Client: The target is a Mif2/CENP-C cupin domain-containing protein from Amblyomma americanum: MGIMKLRPDCEKPLAVDYVHDMCFYVLDDGLMVSTVGDAWTLLEKGSVFRLLSGMPYSFKNVGTSTSKLFYVLMKPRT

The starting binder is a nanobody: QVQLVETGGGLVQTGGSLRLSCKASGRTSRINTVGWFRQAPGKERDFVAKINLVDGTITYADSVKGRFTISRDNASNMVYLLMNNLKPEDTAVYYCAANFYDDDLSDRYEYYDYWGQGTQVTVSS

Predicted complex (target, then binder):
Amino acid sequence: MGIMKLRPDCEKPLAVDYVHDMCFYVLDDGLMVSTVGDAWTLLEKGSVFRLLSGMPYSFKNVGTSTSKLFYVLMKPRT
Amino acid sequence: QVQLVETGGGLVQTGGSLRLSCKASGRTSRINTVGWFRQAPGKERDFVAKINLVDGTITYADSVKGRFTISRDNASNMVYLLMNNLKPEDTAVYYCAANFYDDDLSDRYEYYDYWGQGTQVTVSS
Repeated sequence: MGIMKLRPDCEKPLAVDYVHDMCFYVLDDGLMVSTVGDAWTLLEKGSVFRLLSGMPYSFKNVGTSTSKLFYVLMKPRT
Repeated sequence: QVQLVETGGGLVQTGGSLRLSCKASGRTSRINTVGWFRQAPGKERDFVAKINLVDGTITYADSVKGRFTISRDNASNMVYLLMNNLKPEDTAVYYCAANFYDDDLSDRYEYYDYWGQGTQVTVSS
């Protein structure tokens, strides 16, 4: 498990985790997520979301301060 | 987007030294972390060292601590890996990698988004 921190105007570009599902807990406002290259969705502080193994995703910080995500890696059920 | 290019690899005898360079170009002001990884034939990429360019924090893998030194030159957008007292087990392709964010798992190669092409280091007996 870990914490990801993005400074203003910084991003995690399109990525895929082929081994794990990921579960994110949003620690700060200002982050947006895009999945499968679709439209950006603004993440609310305190929300939880899951990305399945193999799903493309990206994050960007459109706020004015550093924003954080807490996350865990999980093995997908087969 | 950034581009990373490694240079400085080569053949060296046991006990010798090499300095690897990683030159970044593109949106370099947004780089948060630069890491060095290495991959021996038939093995996964292993963590070597990283530097957080925002706060200056440096981390080394135990296998290289005391022998390798990571450093930077912000004016030239260069990150260096000075490798002293090289051993045959240090033989690998060495990669630099970068992220635009800070992450607790940034000692794992799976969590870097930008990579160089690699440079071969061969340490002979």

Where do they meet?

Consultant: Mostly near the target's N-terminus. With each chain numbered sequentially, the binder's CDR3 pairs backbone to backbone with a target strand at I3 and K5, and also reaches target E11, K12, P13, Y71 and L73. CDR1 and CDR2 sit around target R7. All structures and binding effects here are computed, not measured.

Client: What does the substitution D103->N do in CDR3?

Consultant: Predicted binding is weaker. Binder D103 rests against target Y71 and hydrogen bonds to it, whereas the variant has no reliable pose. Asparagine is nearly the same size, so the negative charge may matter.

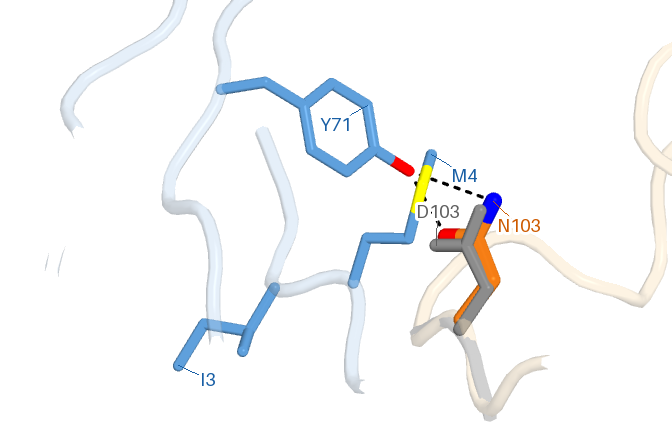
D103->N near target I3, M4 and Y71, with the old side chain gray, the new one orange and target residues blue. Dashes in these pictures mark polar contacts in a single prediction; the text follows the consensus of the predictions, so the two can differ.

Client: How about I31->D + F100->M + D104->Y?

Consultant: It comes out far behind in the prediction. Originally, binder I31 grazes target R7, F100 lies against target E11, and D104 hydrogen bonds to target I3's backbone. The new contacts are uncertain, and no single substitution can be blamed.

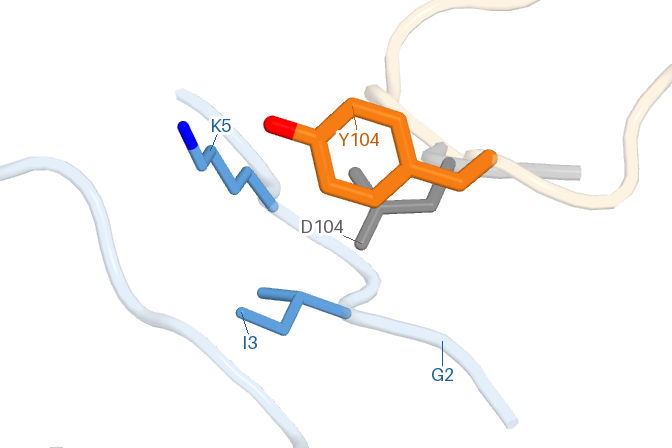
D104->Y beside target G2, I3 and K5.

Client: And D103->R + D113->F + Y114->F?

Consultant: That variant is far inferior by the score. It cannot be placed reliably, but it removes two binder acids: one bonded to target Y71, the other salt-bridged to target K12. Binder Y114, lying against target P13, also loses its hydroxyl.

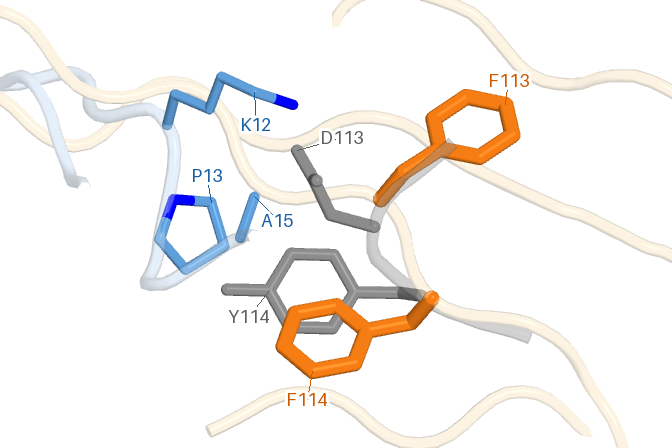
D113->F + Y114->F laid onto the earlier design's pose, near target K12, P13 and A15.

Client: What about D103->R alone?

Consultant: It is expected to hurt. A long cation replaces the short acid facing target Y71, and its placement is unclear. The drop is smaller than the triple's, suggesting that one or both phenylalanines add harm there.

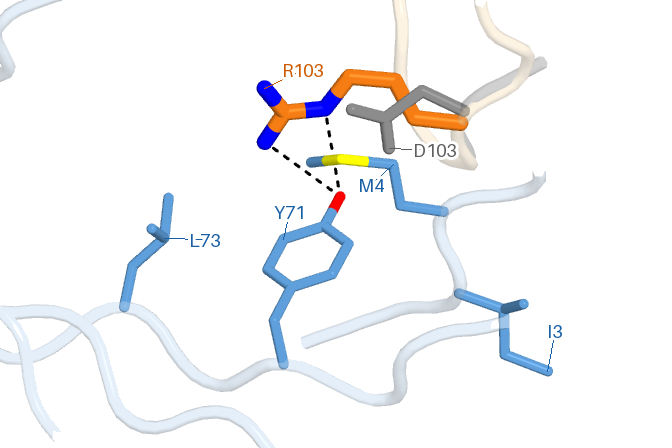
D103->R with target I3, M4, Y71 and L73.

Client: How does N32->D + D104->E + Y114->D fare?

Consultant: Predicted binding is weaker. In the working design, binder N32 brushes target R7, D104 sits against target G2 and I3, and Y114 covers target P13. Losing a ring against proline could be costly, though no trustworthy pose confirms this.

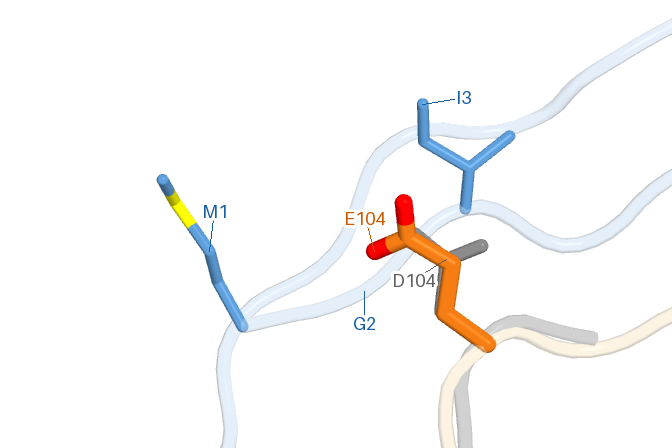
D104->E beside target M1, G2 and I3.

Client: What happens with D113->I?

Consultant: It comes out behind in the prediction. Binder D113 touches target P13 and pairs with the positive charge of target K12. Isoleucine's contacts are unresolved, but it cannot form that salt bridge, a likely reason for the loss.

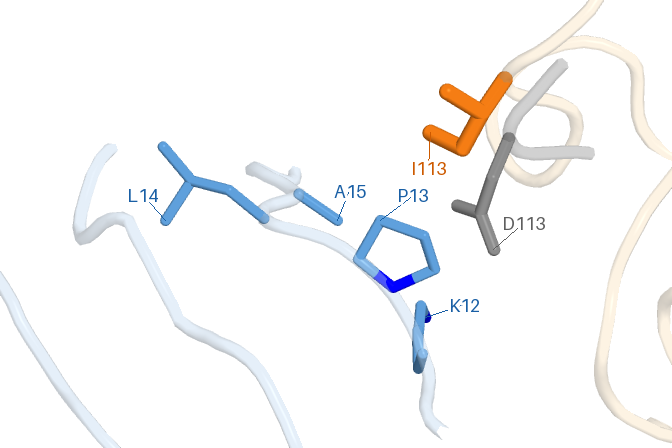
D113->I near target K12, P13, L14 and A15.

Client: And D103->F?

Consultant: It is inferior by the score. A ring might in principle stack on target Y71, but no dependable arrangement emerges. Like asparagine and arginine, phenylalanine lacks the carboxylate that seems to suit that tyrosine's hydroxyl.

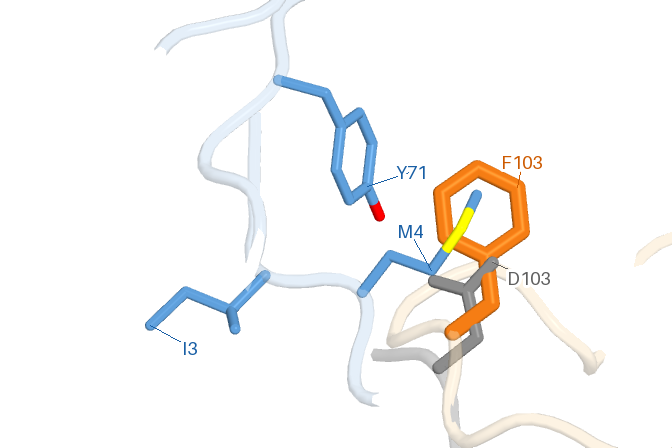
D103->F beside target I3, M4 and Y71.

Client: What of F100->W + Y114->K?

Consultant: The pair is expected to hurt. It enlarges the binder ring lying on target E11 and trades the ring on target P13 for a flexible cation. With the resulting pose uncertain, either could be responsible.

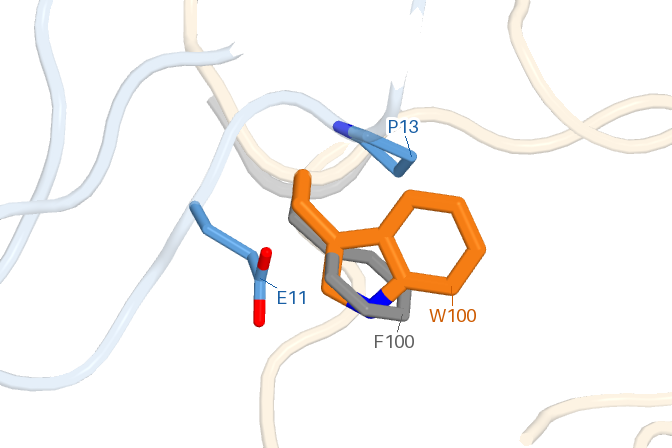
F100->W near target E11 and P13.

Client: How about F100->Q?

Consultant: Predicted binding is stronger, and this becomes the working design. Phenylalanine only leans on target E11. Glutamine keeps that contact, reaches target C10 and hydrogen bonds to E11's backbone. Its amide probably helps by satisfying a polar group that a phenyl ring cannot.

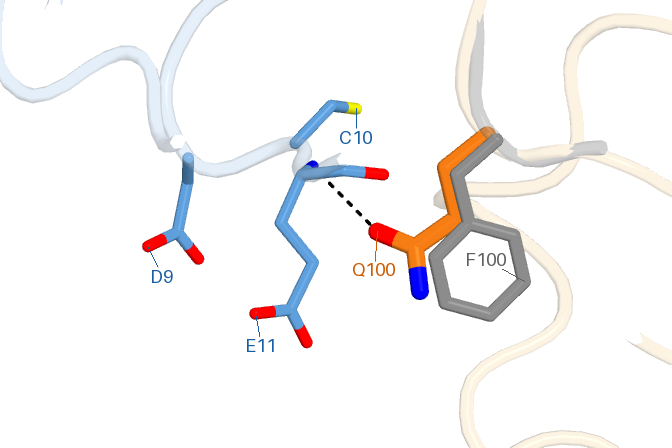
F100->Q with target D9, C10 and E11.

Client: From there, what does N32->Q + D103->R + Y114->R do?

Consultant: It falls far behind in the prediction. In the working design, binder N32 now hydrogen bonds to target R7, D103 still bonds to target Y71, and Y114 only skims target E11 and P13. The variant has no credible pose; losing the acid at 103 plausibly contributes.

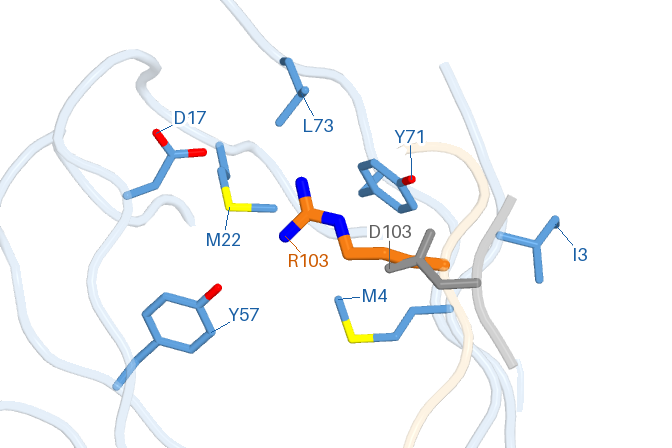
D103->R among target I3, M4, M22, Y71 and L73.

Client: And N32->P + D113->G?

Consultant: Predicted binding is much weaker. Proline gives up the hydrogen bond to target R7, and glycine loses the salt bridge to target K12, merely grazing target P13. The binder also shifts, breaking contacts from its R30 to target D9 and from its I31 and V54 to target R7. One or both original residues may hold it in register.

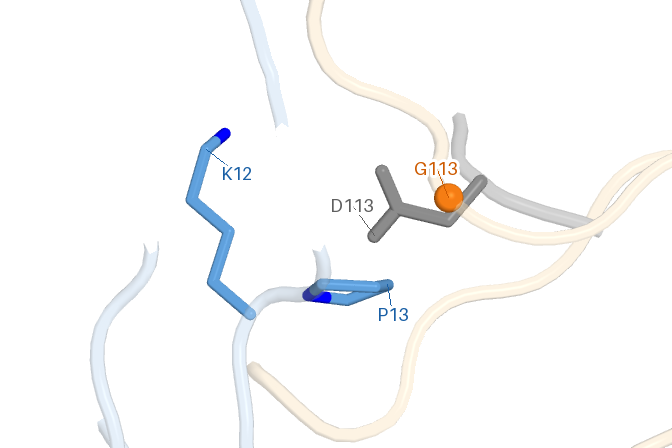
D113->G beside target K12 and P13.

Client: What about V54->F + D104->L + Y111->F?

Consultant: This variant is superior by the score and becomes the working design. In CDR2, F54 rests on target R7 as valine does. Binder L104 keeps the backbone pairing with target I3, giving up aspartate's side-chain hydrogen bond while packing against target I3 and K5. Binder Y111 hardly engages the target, but F111 nestles against target M4, M22, Y71 and L73, and its backbone bonds to target K12.

Nearby, binder D103 gains a bond to target I3's backbone and L105 moves from target Y71 to G2 and I3, while CDR1 loses backbone bonds to target R7. Shedding the hydroxyl may let the ring at 111 enter a greasy patch, but the three substitutions share the credit.

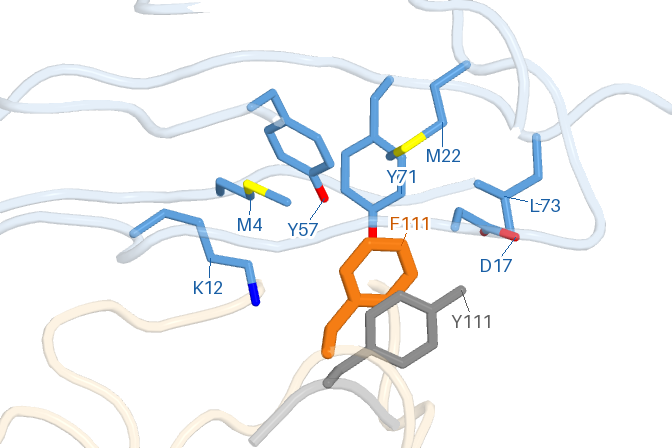
Y111->F among target M4, K12, M22, Y71 and L73.

Client: How does I31->L + L105->N compare?

Consultant: It comes out behind in the prediction. Binder position 31 only brushes target R7 either way. N105 exchanges leucine's packing on target G2 and I3 for hydrogen bonds to target Y71 and M1's backbone. Binder D103 gains contact with target M4 but loses its I3 bond, and binder L104 and R108 leave target K5 and L73, respectively. The new bonds apparently do not repay those losses.

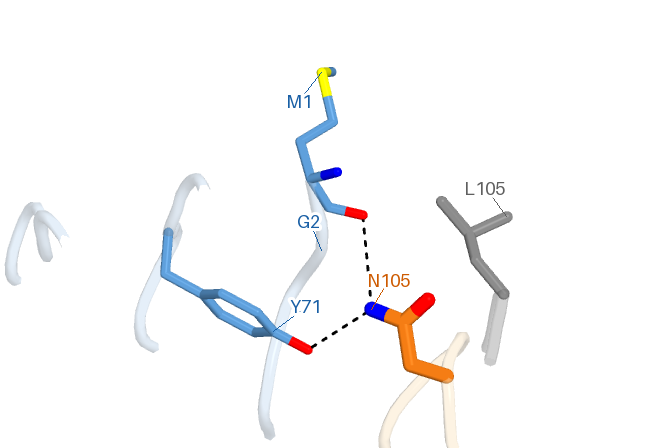
L105->N near target M1, G2 and Y71, with the old binder laid onto the new pose.

Client: And R108->M, in CDR3?

Consultant: It is expected to hurt. Both side chains lie against target L73, so the contacts do not explain the difference.

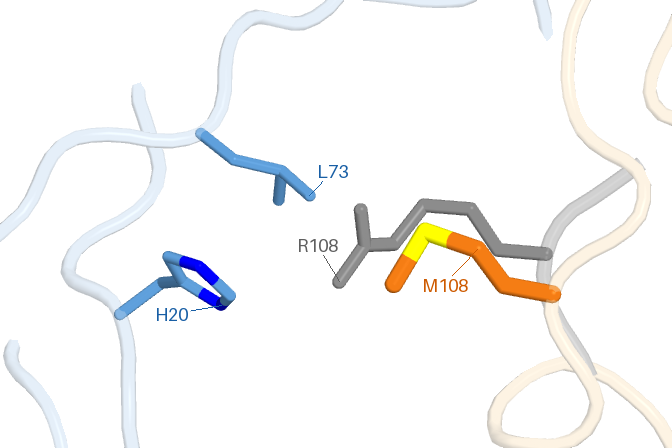
R108->M beside target H20 and L73.

Client: What does Y101->F + Y112->W give?

Consultant: It comes out ahead in the prediction, and both substitutions join the working design. Binder F101 keeps tyrosine's packing against target M4, L6 and K12 but drops the hydrogen bond to K12. Binder position 112 has no consistent target contact before or after, while binder R30 gains a salt bridge to target E11. The benefit may be indirect, and cannot be assigned to either substitution.

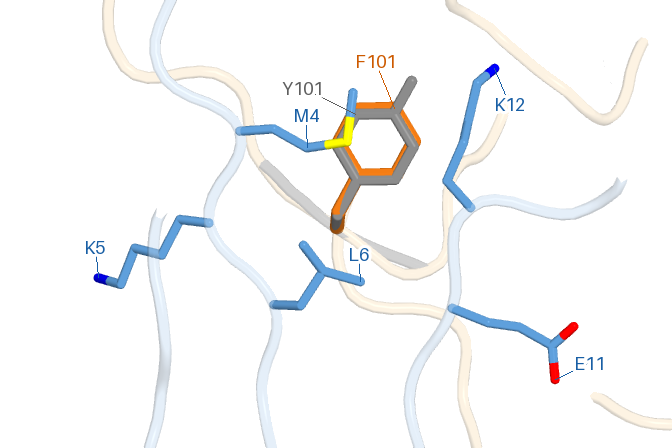
Y101->F with target M4, K5, L6, E11 and K12.

Client: How about D113->E?

Consultant: Predicted binding is far weaker. Binder D113 fits against target K12 and P13 while salt-bridging K12, and the glutamate variant has no convincing pose. Since the charge is unchanged, side-chain length probably matters too.

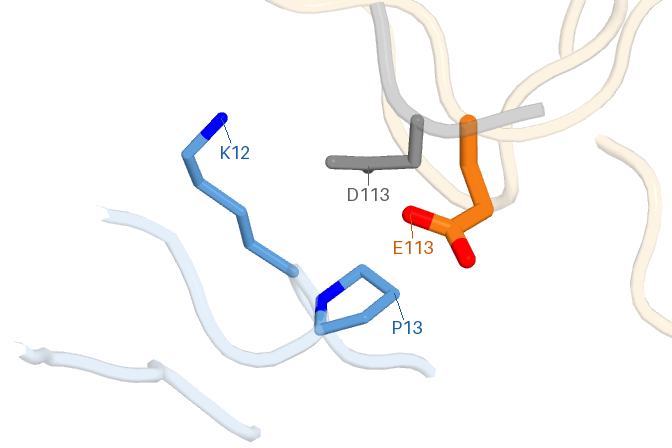
D113->E beside target K12 and P13.

Client: Which design is best overall?

Consultant: The one carrying V54->F + F100->Q + Y101->F + D104->L + Y111->F + Y112->W. Its predicted binding is far stronger than the starting design's, and its interface is modelled with confidence. Its sequence is: QVQLVETGGGLVQTGGSLRLSCKASGRTSRINTVGWFRQAPGKERDFVAKINLFDGTITYADSVKGRFTISRDNASNMVYLLMNNLKPEDTAVYYCAANQFDDLLSDRYEFWDYWGQGTQVTVSS

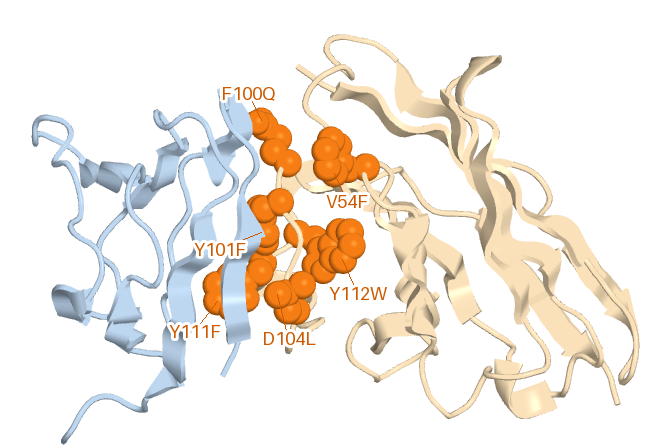
The whole final complex, with the target pale blue, the binder pale orange and side chains that differ from the start as orange spheres.

Client: What does this target want from a binder?

Consultant: The predictions favor a CDR3 whose backbone at 102 and 104 pairs with target K5 and I3, surrounded by nonpolar side chains: F101 on target M4 and L6, leucines at 104 and 105 along the target's N-terminus, and F111 against target M22, Y71 and L73. Support for those side chains, and for F54 on target R7, comes only from combined substitutions.

The clearest preferences are polar: glutamine at 100 for target E11's backbone, and aspartates at 103 and 113 for target Y71 and K12. Binder R30, N32 and D55 add polar contacts with target E11, R7 and K5, respectively, and arginine is preferred to methionine at 108. Above all, the predictions argue against replacing D103 or D113, even with a close relative such as asparagine at 103 or glutamate at 113.